Side-chain recognition between a nanobody and a LytTR family regulator

The starting design was a 118-residue nanobody directed against a LytTR family transcriptional regulator from Chitinophagaceae, whose sequence here may represent a single domain. Nothing was measured experimentally: all structures and binding effects are computational predictions.

Target sequence: MNLIHIPTNKGVKVVMPQNIIRIEASSSYCKVYFDNEYPLTVAKILHWFEEKLSDDFFYRIHRTHLVNRHFISEVSADYKLTLLNGEQFQVSKRKKNMFRSKVA

Starting nanobody sequence: EVQLQASGGGLVQPGGSLRLSCAASGIISSIFATSWYRQAPGKQREVVATIMSSGTAYYQDSVEGRFTISRDMAKNTVYLQMNSLKPEDTAVYFCNARDLGRYGAQYWGQGTQVTVSS

A model of the two together, with the target as the first chain:
């Protein structure tokens, strides 16, 4: 897995993608959640992360969410995801087909 | 290739304790998370606790405060200390390792039965 270079107010943060749990989009910025660090707010849209991160490991499950597949512990029949940290997210209707093809 | 050996299950009364062990062998340098899952009859397998290579631990809400996951790095063994056991904890427990390899492989140990019964 290649390192990702994330621009921040204090310079460039070099991140191992496996340490990212999920990325949540809000308006013109994203919040990057880590397993062992405080979340990082980044002035990039979610598509920027999709371009930098492998689509083998990061799944777009919602208009506003990218999720690291390594943190997915359970998938319900109606495509509700449970992550290793207990968080739950519903895969949107538009993303269900692509998600199903990746987990199959 | 990673091999996992799970052990430590048994029969215990409500309120009792058990410690599960998951010993890892083989090519283990790229394991980034080890989890305990459980599966009760007629139910889906669910994650109970996870320890990350960073040392961070996560717990299912129903076991937080009662179960403790820990790691002995010298023995490549992950433990699940289960205290204050309830009948609802009755299940087959499985250990799982998640690898950072090219495909993000998961490895499973054999199940170990935990039965909590009066």
């Amino acid at each position: 897995m290649n390192l990702i270079h994330i621009p921040t107010n204090k310079g460039v943060k070099v991140v191992m993608p496996q340490n990212i749990i999920r990325i949540e989009a809000s308006s013109s910025y994203c919040k990057v959640y880590f397993d062992n660090e405080y979340p990082l707010t980044v002035a990039k849209i979610l598509h920027w992360f999709e371009e930098k991160l492998s689509d083998d490991f990061f799944y777009r499950i919602h208009r506003t969410h990218l999720v690291n597949r390594h943190f997915i512990s359970e998938v319900s029949a109606d495509y509700k995801l449970t992550l290793l940290n207990g968080e739950q997210f519903q895969v949107s209707k538009r993303k269900k087909n692509m998600f199903r093809s990746k987990v199959a | 290739e990673v091999q996992l050996q799970a052990s430590g299950g048994g029969l215990v009364q409500p309120g009792g304790s058990l410690r599960l062990s998951c010993a890892a062998s083989g090519i283990i340098s790229s394991i980034f998370a080890t989890s305990w899952y459980r599966q009760a009859p007629g139910k889906q397998r669910e994650v109970v606790a996870t320890i990350m290579s960073s040392g961070t631990a996560y717990y299912q809400d129903s076991v937080e405060g009662r179960f403790t996951i820990s790691r002995d790095m010298a023995k490549n063994t992950v433990y699940l200390q289960m205290n204050s056991l309830k009948p609802e904890d009755t299940a087959v427990y499985f250990c799982n390792a998640r690898d950072l390899g090219r495909y993000g492989a998961q490895y499973w140990g054999q199940g170990t039965q935990v039965t909590v019964s009066s």

Residues are numbered sequentially along each chain, without an antibody numbering scheme. The nanobody sat against the target with all three binding loops. F32 in CDR1 rested on target H70 and F71. In CDR2, T50 and M52 touched target L84 and F71, respectively, while S54, T56 and Y58 made hydrogen bonds around target D35. In CDR3, R98 hydrogen-bonded to the backbone of target I72, and L100 met target Q18. Framework residue V47 lay along target S73 and E74. All mutations were made in the nanobody, each on the current lead, which was initially this design.

The first round combined F32L and R98W, and the prediction classed the mutant as strongly affinity-reducing. No reliable binding pose emerged. The pair removed both an aromatic ring from target H70 and F71 and an arginine that bonded to the target backbone and leaned on L84, so the loss could not be assigned to either alone.

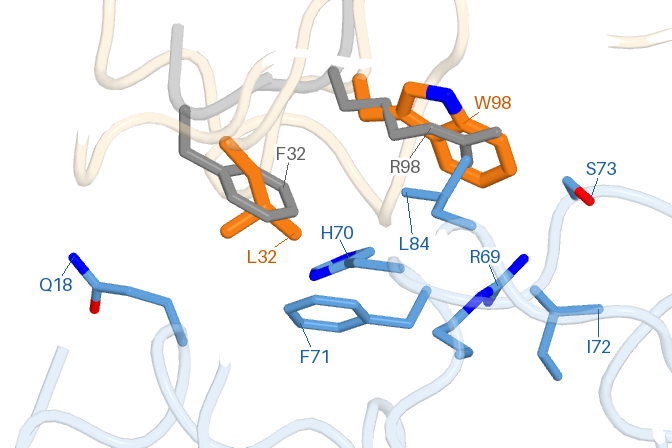
F32L and R98W near target H70, F71, I72 and L84, with old side chains in gray, new ones in orange and target residues in blue. Each close-up shows one of several predicted models, with close polar atoms joined by dashes; some don't hold up in repeat predictions, and the text doesn't count them.

In the next round, Y58S appeared beneficial to predicted binding and became the current lead. The tyrosine had bonded to the backbone of target D35 and lain against D35, L84 and N85. Serine bonded instead to the L84 backbone and kept the N85 contact. Nanobody T56 lost its bond to the D35 backbone, but F32 and A33 now reached target L84, and V47 packed against target E74. The shorter side chain probably let the nanobody settle more closely around L84.

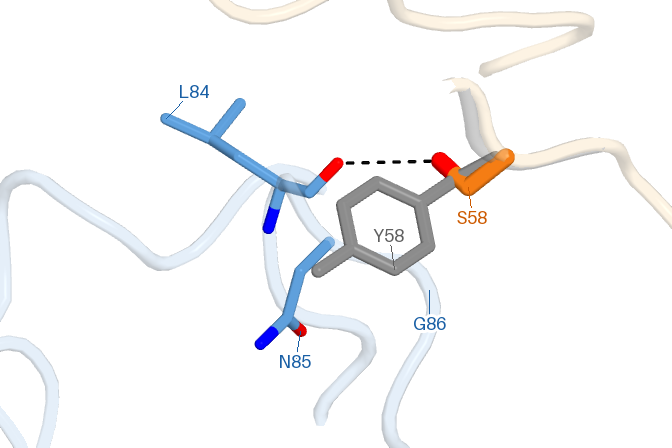
Y58S beside target L84, N85 and G86, with the old binder laid onto the new pose.

For T56S with S58K, predicted binding was far lower, and no dependable pose was found. T56 had only grazed target D35, whereas S58 held a backbone hydrogen bond. A long, charged lysine might fit that site poorly, although the two CDR2 mutations were not separated.

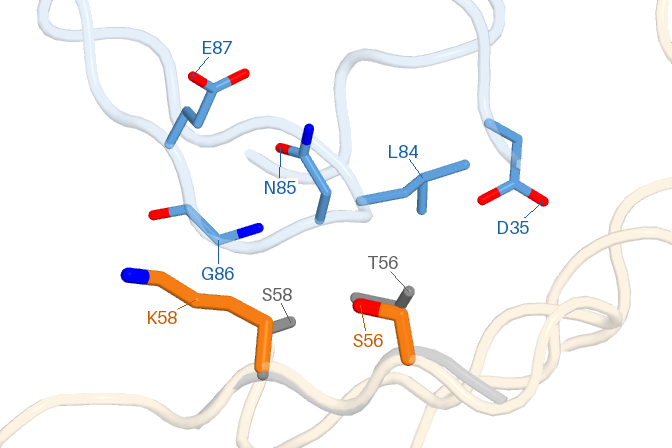
S58K and T56S near target D35, L84 and N85, laid onto the earlier pose.

S35W, compared with the current lead, was predicted to reduce affinity sharply. This CDR1 serine had made only glancing contact with target L84, and the variant could not be placed with confidence. A light contact evidently did not guarantee room for a large indole ring.

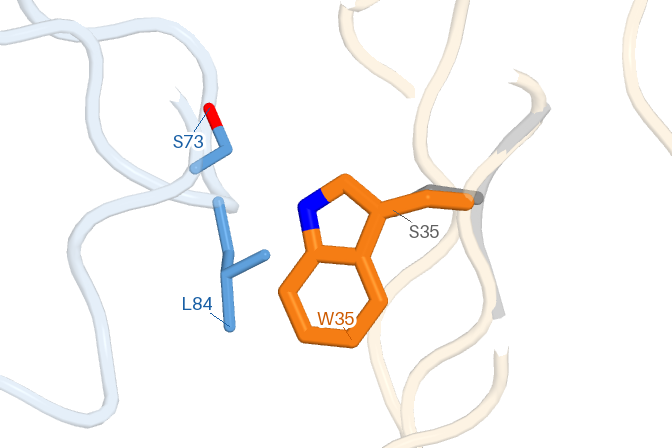
S35W near target S73 and L84, laid onto the earlier pose.

In the S58L variant, the modelled association was much weaker than in the current lead, with no convincing pose. Leucine has no hydroxyl to offer the backbone of target L84. Size alone was an unlikely explanation, since the larger tyrosine had been accommodated; serine and tyrosine had each supplied a hydrogen bond.

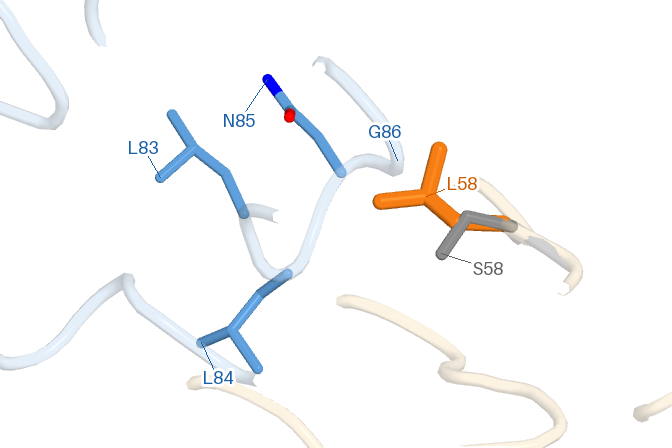
S58L beside target L84, N85 and G86, laid onto the earlier pose.

The following round paired S58F with R98G, a mutant computed to be strongly affinity-reducing. Its pose was uncertain. In the current lead, R98 bonded to the backbone of both target H70 and I72, and S58 to that of L84. Neither replacement could make those side-chain hydrogen bonds, and their separate costs remained unknown.

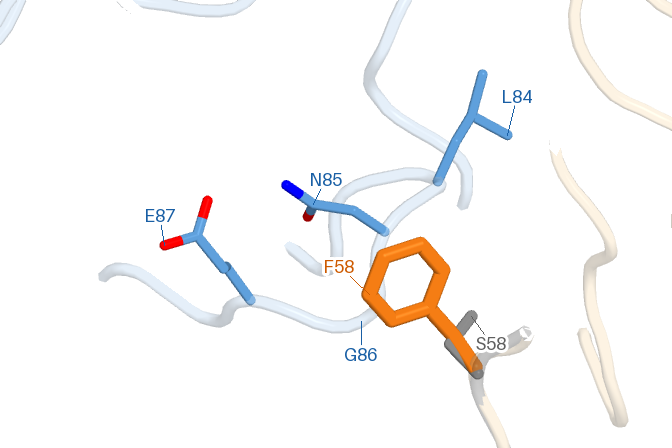
S58F beside target L84, N85 and G86, laid onto the earlier pose.

F32W appeared highly detrimental to predicted binding. The phenylalanine had nestled against target F71 and L84, while tryptophan gave no trustworthy pose. Aromatic character was thus insufficient, which suggested that this hydrophobic patch was sensitive to side-chain shape.

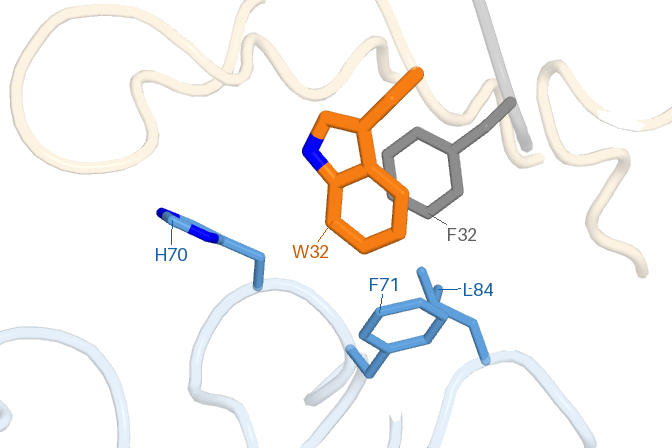
F32W near target H70, F71 and L84.

For R98Y, computed binding was far lower, and the complex had no well-defined arrangement. Arginine's flexible stem and guanidinium tip can pack on target L84 while donating hydrogen bonds to nearby backbone carbonyls. A rigid ring with one hydroxyl probably could not do both.

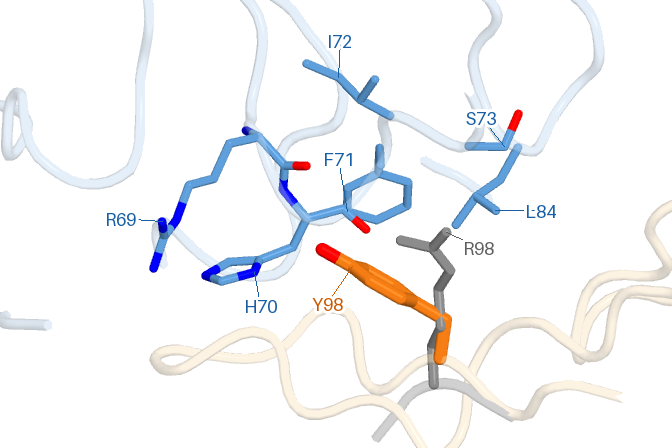
R98Y near target H70, I72 and L84, laid onto the earlier pose.

S53R with G104F was predicted to enhance affinity over the current lead, and both mutations were carried forward. Position 53 in CDR2 only brushed target D35, before and after. In CDR3, G104 had scarcely reached target H70, whereas phenylalanine packed against Q18, F57 and H70. Covering this partly aromatic surface was a plausible source of the gain, but neither mutation was tested alone.

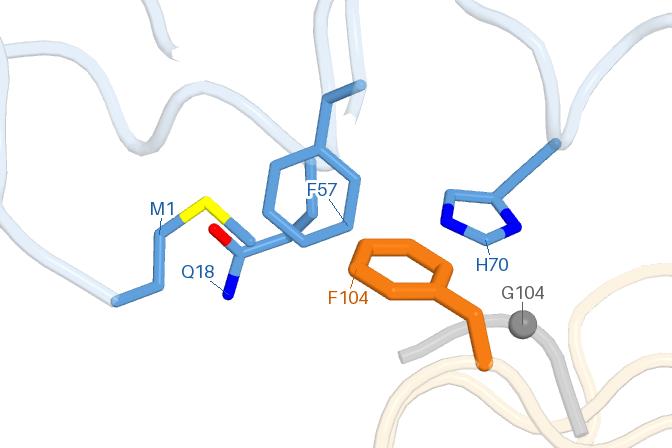
G104F among target M1, Q18, F57 and H70.

In the R98K variant, predicted binding was much weaker than in the current lead, and no pose was secure. Lysine preserved the positive charge, so arginine's value probably lay in its reach and hydrogen-bonding geometry at the backbone of target I72.

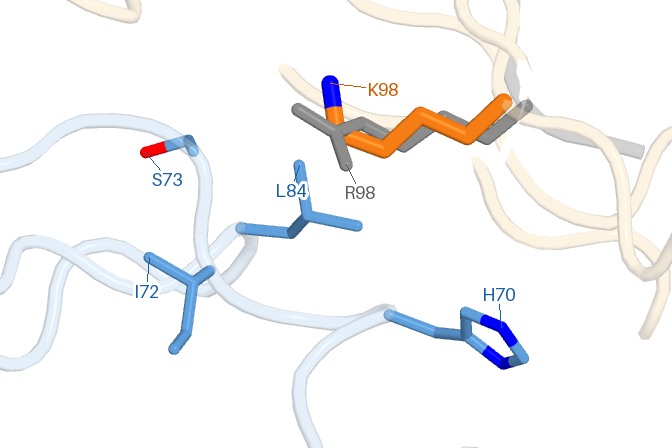
R98K near target H70, I72, S73 and L84.

Another round joined F32N and F104S, and the mutant was classed as strongly affinity-reducing in the prediction. It lacked a credible pose. Smaller polar groups replaced two rings, one on target F71 and L84, the other on target Q18, F57 and H70. Lost nonpolar packing was a likely cause, though each site's share was unresolved.

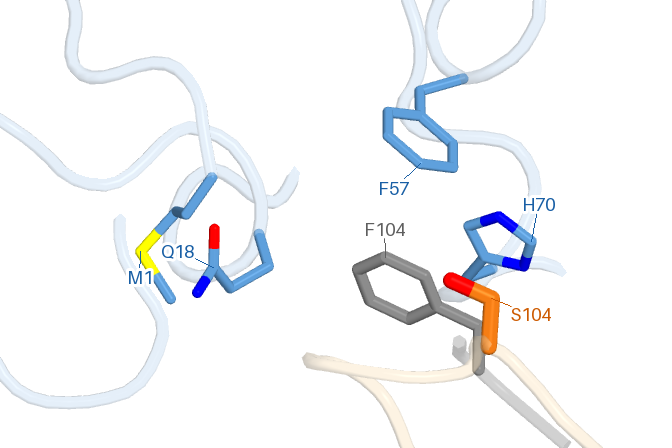
F104S near target M1, Q18, F57 and H70.

R98K with Y103H appeared severely detrimental to modelled binding. Here a pose was obtained: lysine still touched target L84 but made no bond to the I72 backbone. Position 103 in CDR3 had no stable target contact with either residue, and a backbone hydrogen bond gained between nanobody V47 and target E74 did not compensate. The result agreed with that of R98K alone.

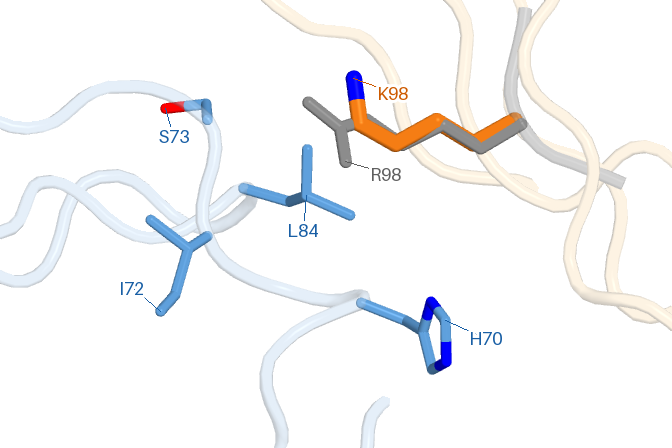
R98K beside target H70, I72, S73 and L84.

For R98Q, predicted binding was far lower, with no reliable placement. Glutamine can donate hydrogen bonds, but it is neutral and shorter than arginine, and may have fallen short of the target I72 backbone.

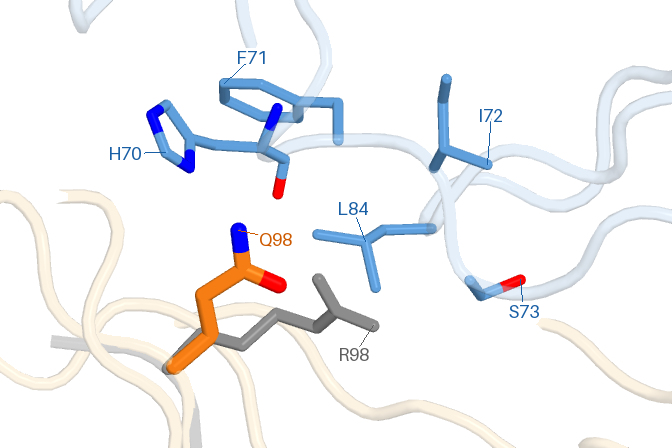
R98Q near target H70, I72 and L84, laid onto the earlier pose.

R98H, compared with the current lead, was predicted to reduce affinity greatly. Histidine retained the packing on target L84 and lost the hydrogen bond to I72. As with lysine, this implied that nonpolar contact could not substitute for the backbone interaction.

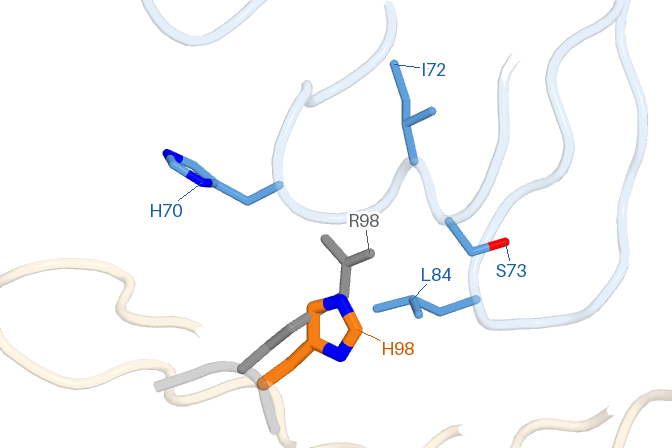
R98H beside target H70, I72, S73 and L84.

In the F104L variant, the modelled association was about as strong as in the current lead, which kept its phenylalanine. Leucine gave up target Q18 but still covered F57 and H70. Hydrophobic bulk on those two rings seemed sufficient, without any need for an aromatic partner.

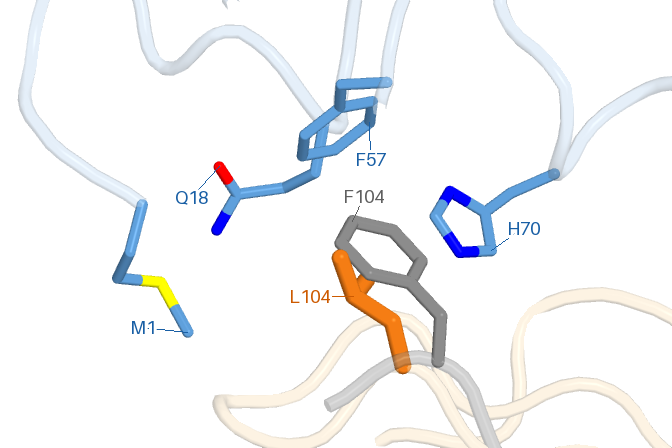
F104L among target M1, Q18, F57 and H70.

The L100M mutant was classed as affinity-enhancing in the prediction and became the current lead. Both side chains packed on target Q18, so the contacts did not explain the gain. Unbranched, flexible methionine may simply have followed the surface better.

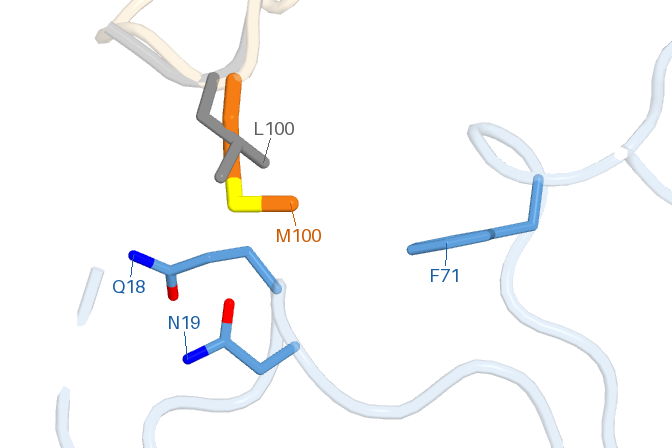
L100M near target Q18, N19 and F71.

Y103N appeared inconsequential for predicted binding and was not retained. Neither tyrosine nor asparagine held a lasting contact with the target, consistent with a position outside the working interface.

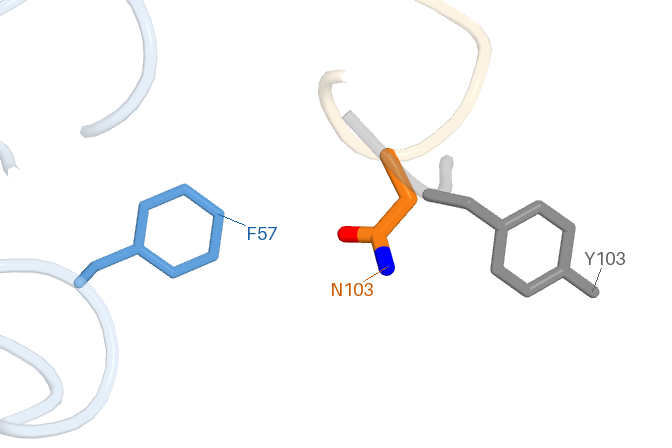
Y103N, with target F57 drawn.

The best design overall carried S53R, Y58S, L100M and G104F. Its predicted binding was far better than that of the starting design, although confidence in its modelled interface was only moderate.

Final nanobody sequence: EVQLQASGGGLVQPGGSLRLSCAASGIISSIFATSWYRQAPGKQREVVATIMRSGTASYQDSVEGRFTISRDMAKNTVYLQMNSLKPEDTAVYFCNARDMGRYFAQYWGQGTQVTVSS

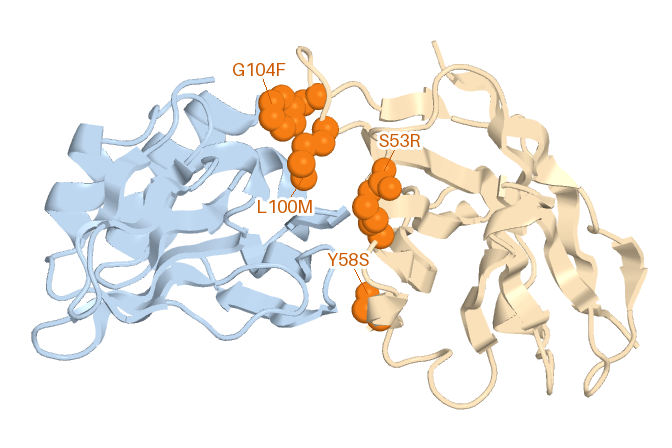
The whole final complex, with the target in pale blue, the nanobody in pale orange and side chains that differ from the start as orange spheres.

The predictions favored a binder gathered around target F71 and L84, with nanobody F32 and M52 on both and A33 and T50 on L84. Hydrogen bonds to the target backbone accompanied this packing: arginine at 98 reached I72, and a small hydroxyl side chain at 58 reached L84. In CDR3, the models favored methionine at 100 against target Q18 and a sizeable hydrophobic residue at 104, phenylalanine or leucine, over target F57 and H70. Nanobody S54 bonded to target D35, and framework Y37 and V47 engaged the strand at target S73 and E74, although these positions were never varied. Nor was nanobody E46, which left a like charge near target E74.

The predictions disfavored every tested replacement of R98, even lysine, along with tryptophan at 32 or 35 and leucine at 58. Leucine or asparagine at 32, lysine or phenylalanine at 58 and serine at 104 also fared badly, but only in double mutants. This target appeared to want closely fitted hydrophobic side chains, flanked by hydrogen-bond donors of the proper reach for its exposed backbone.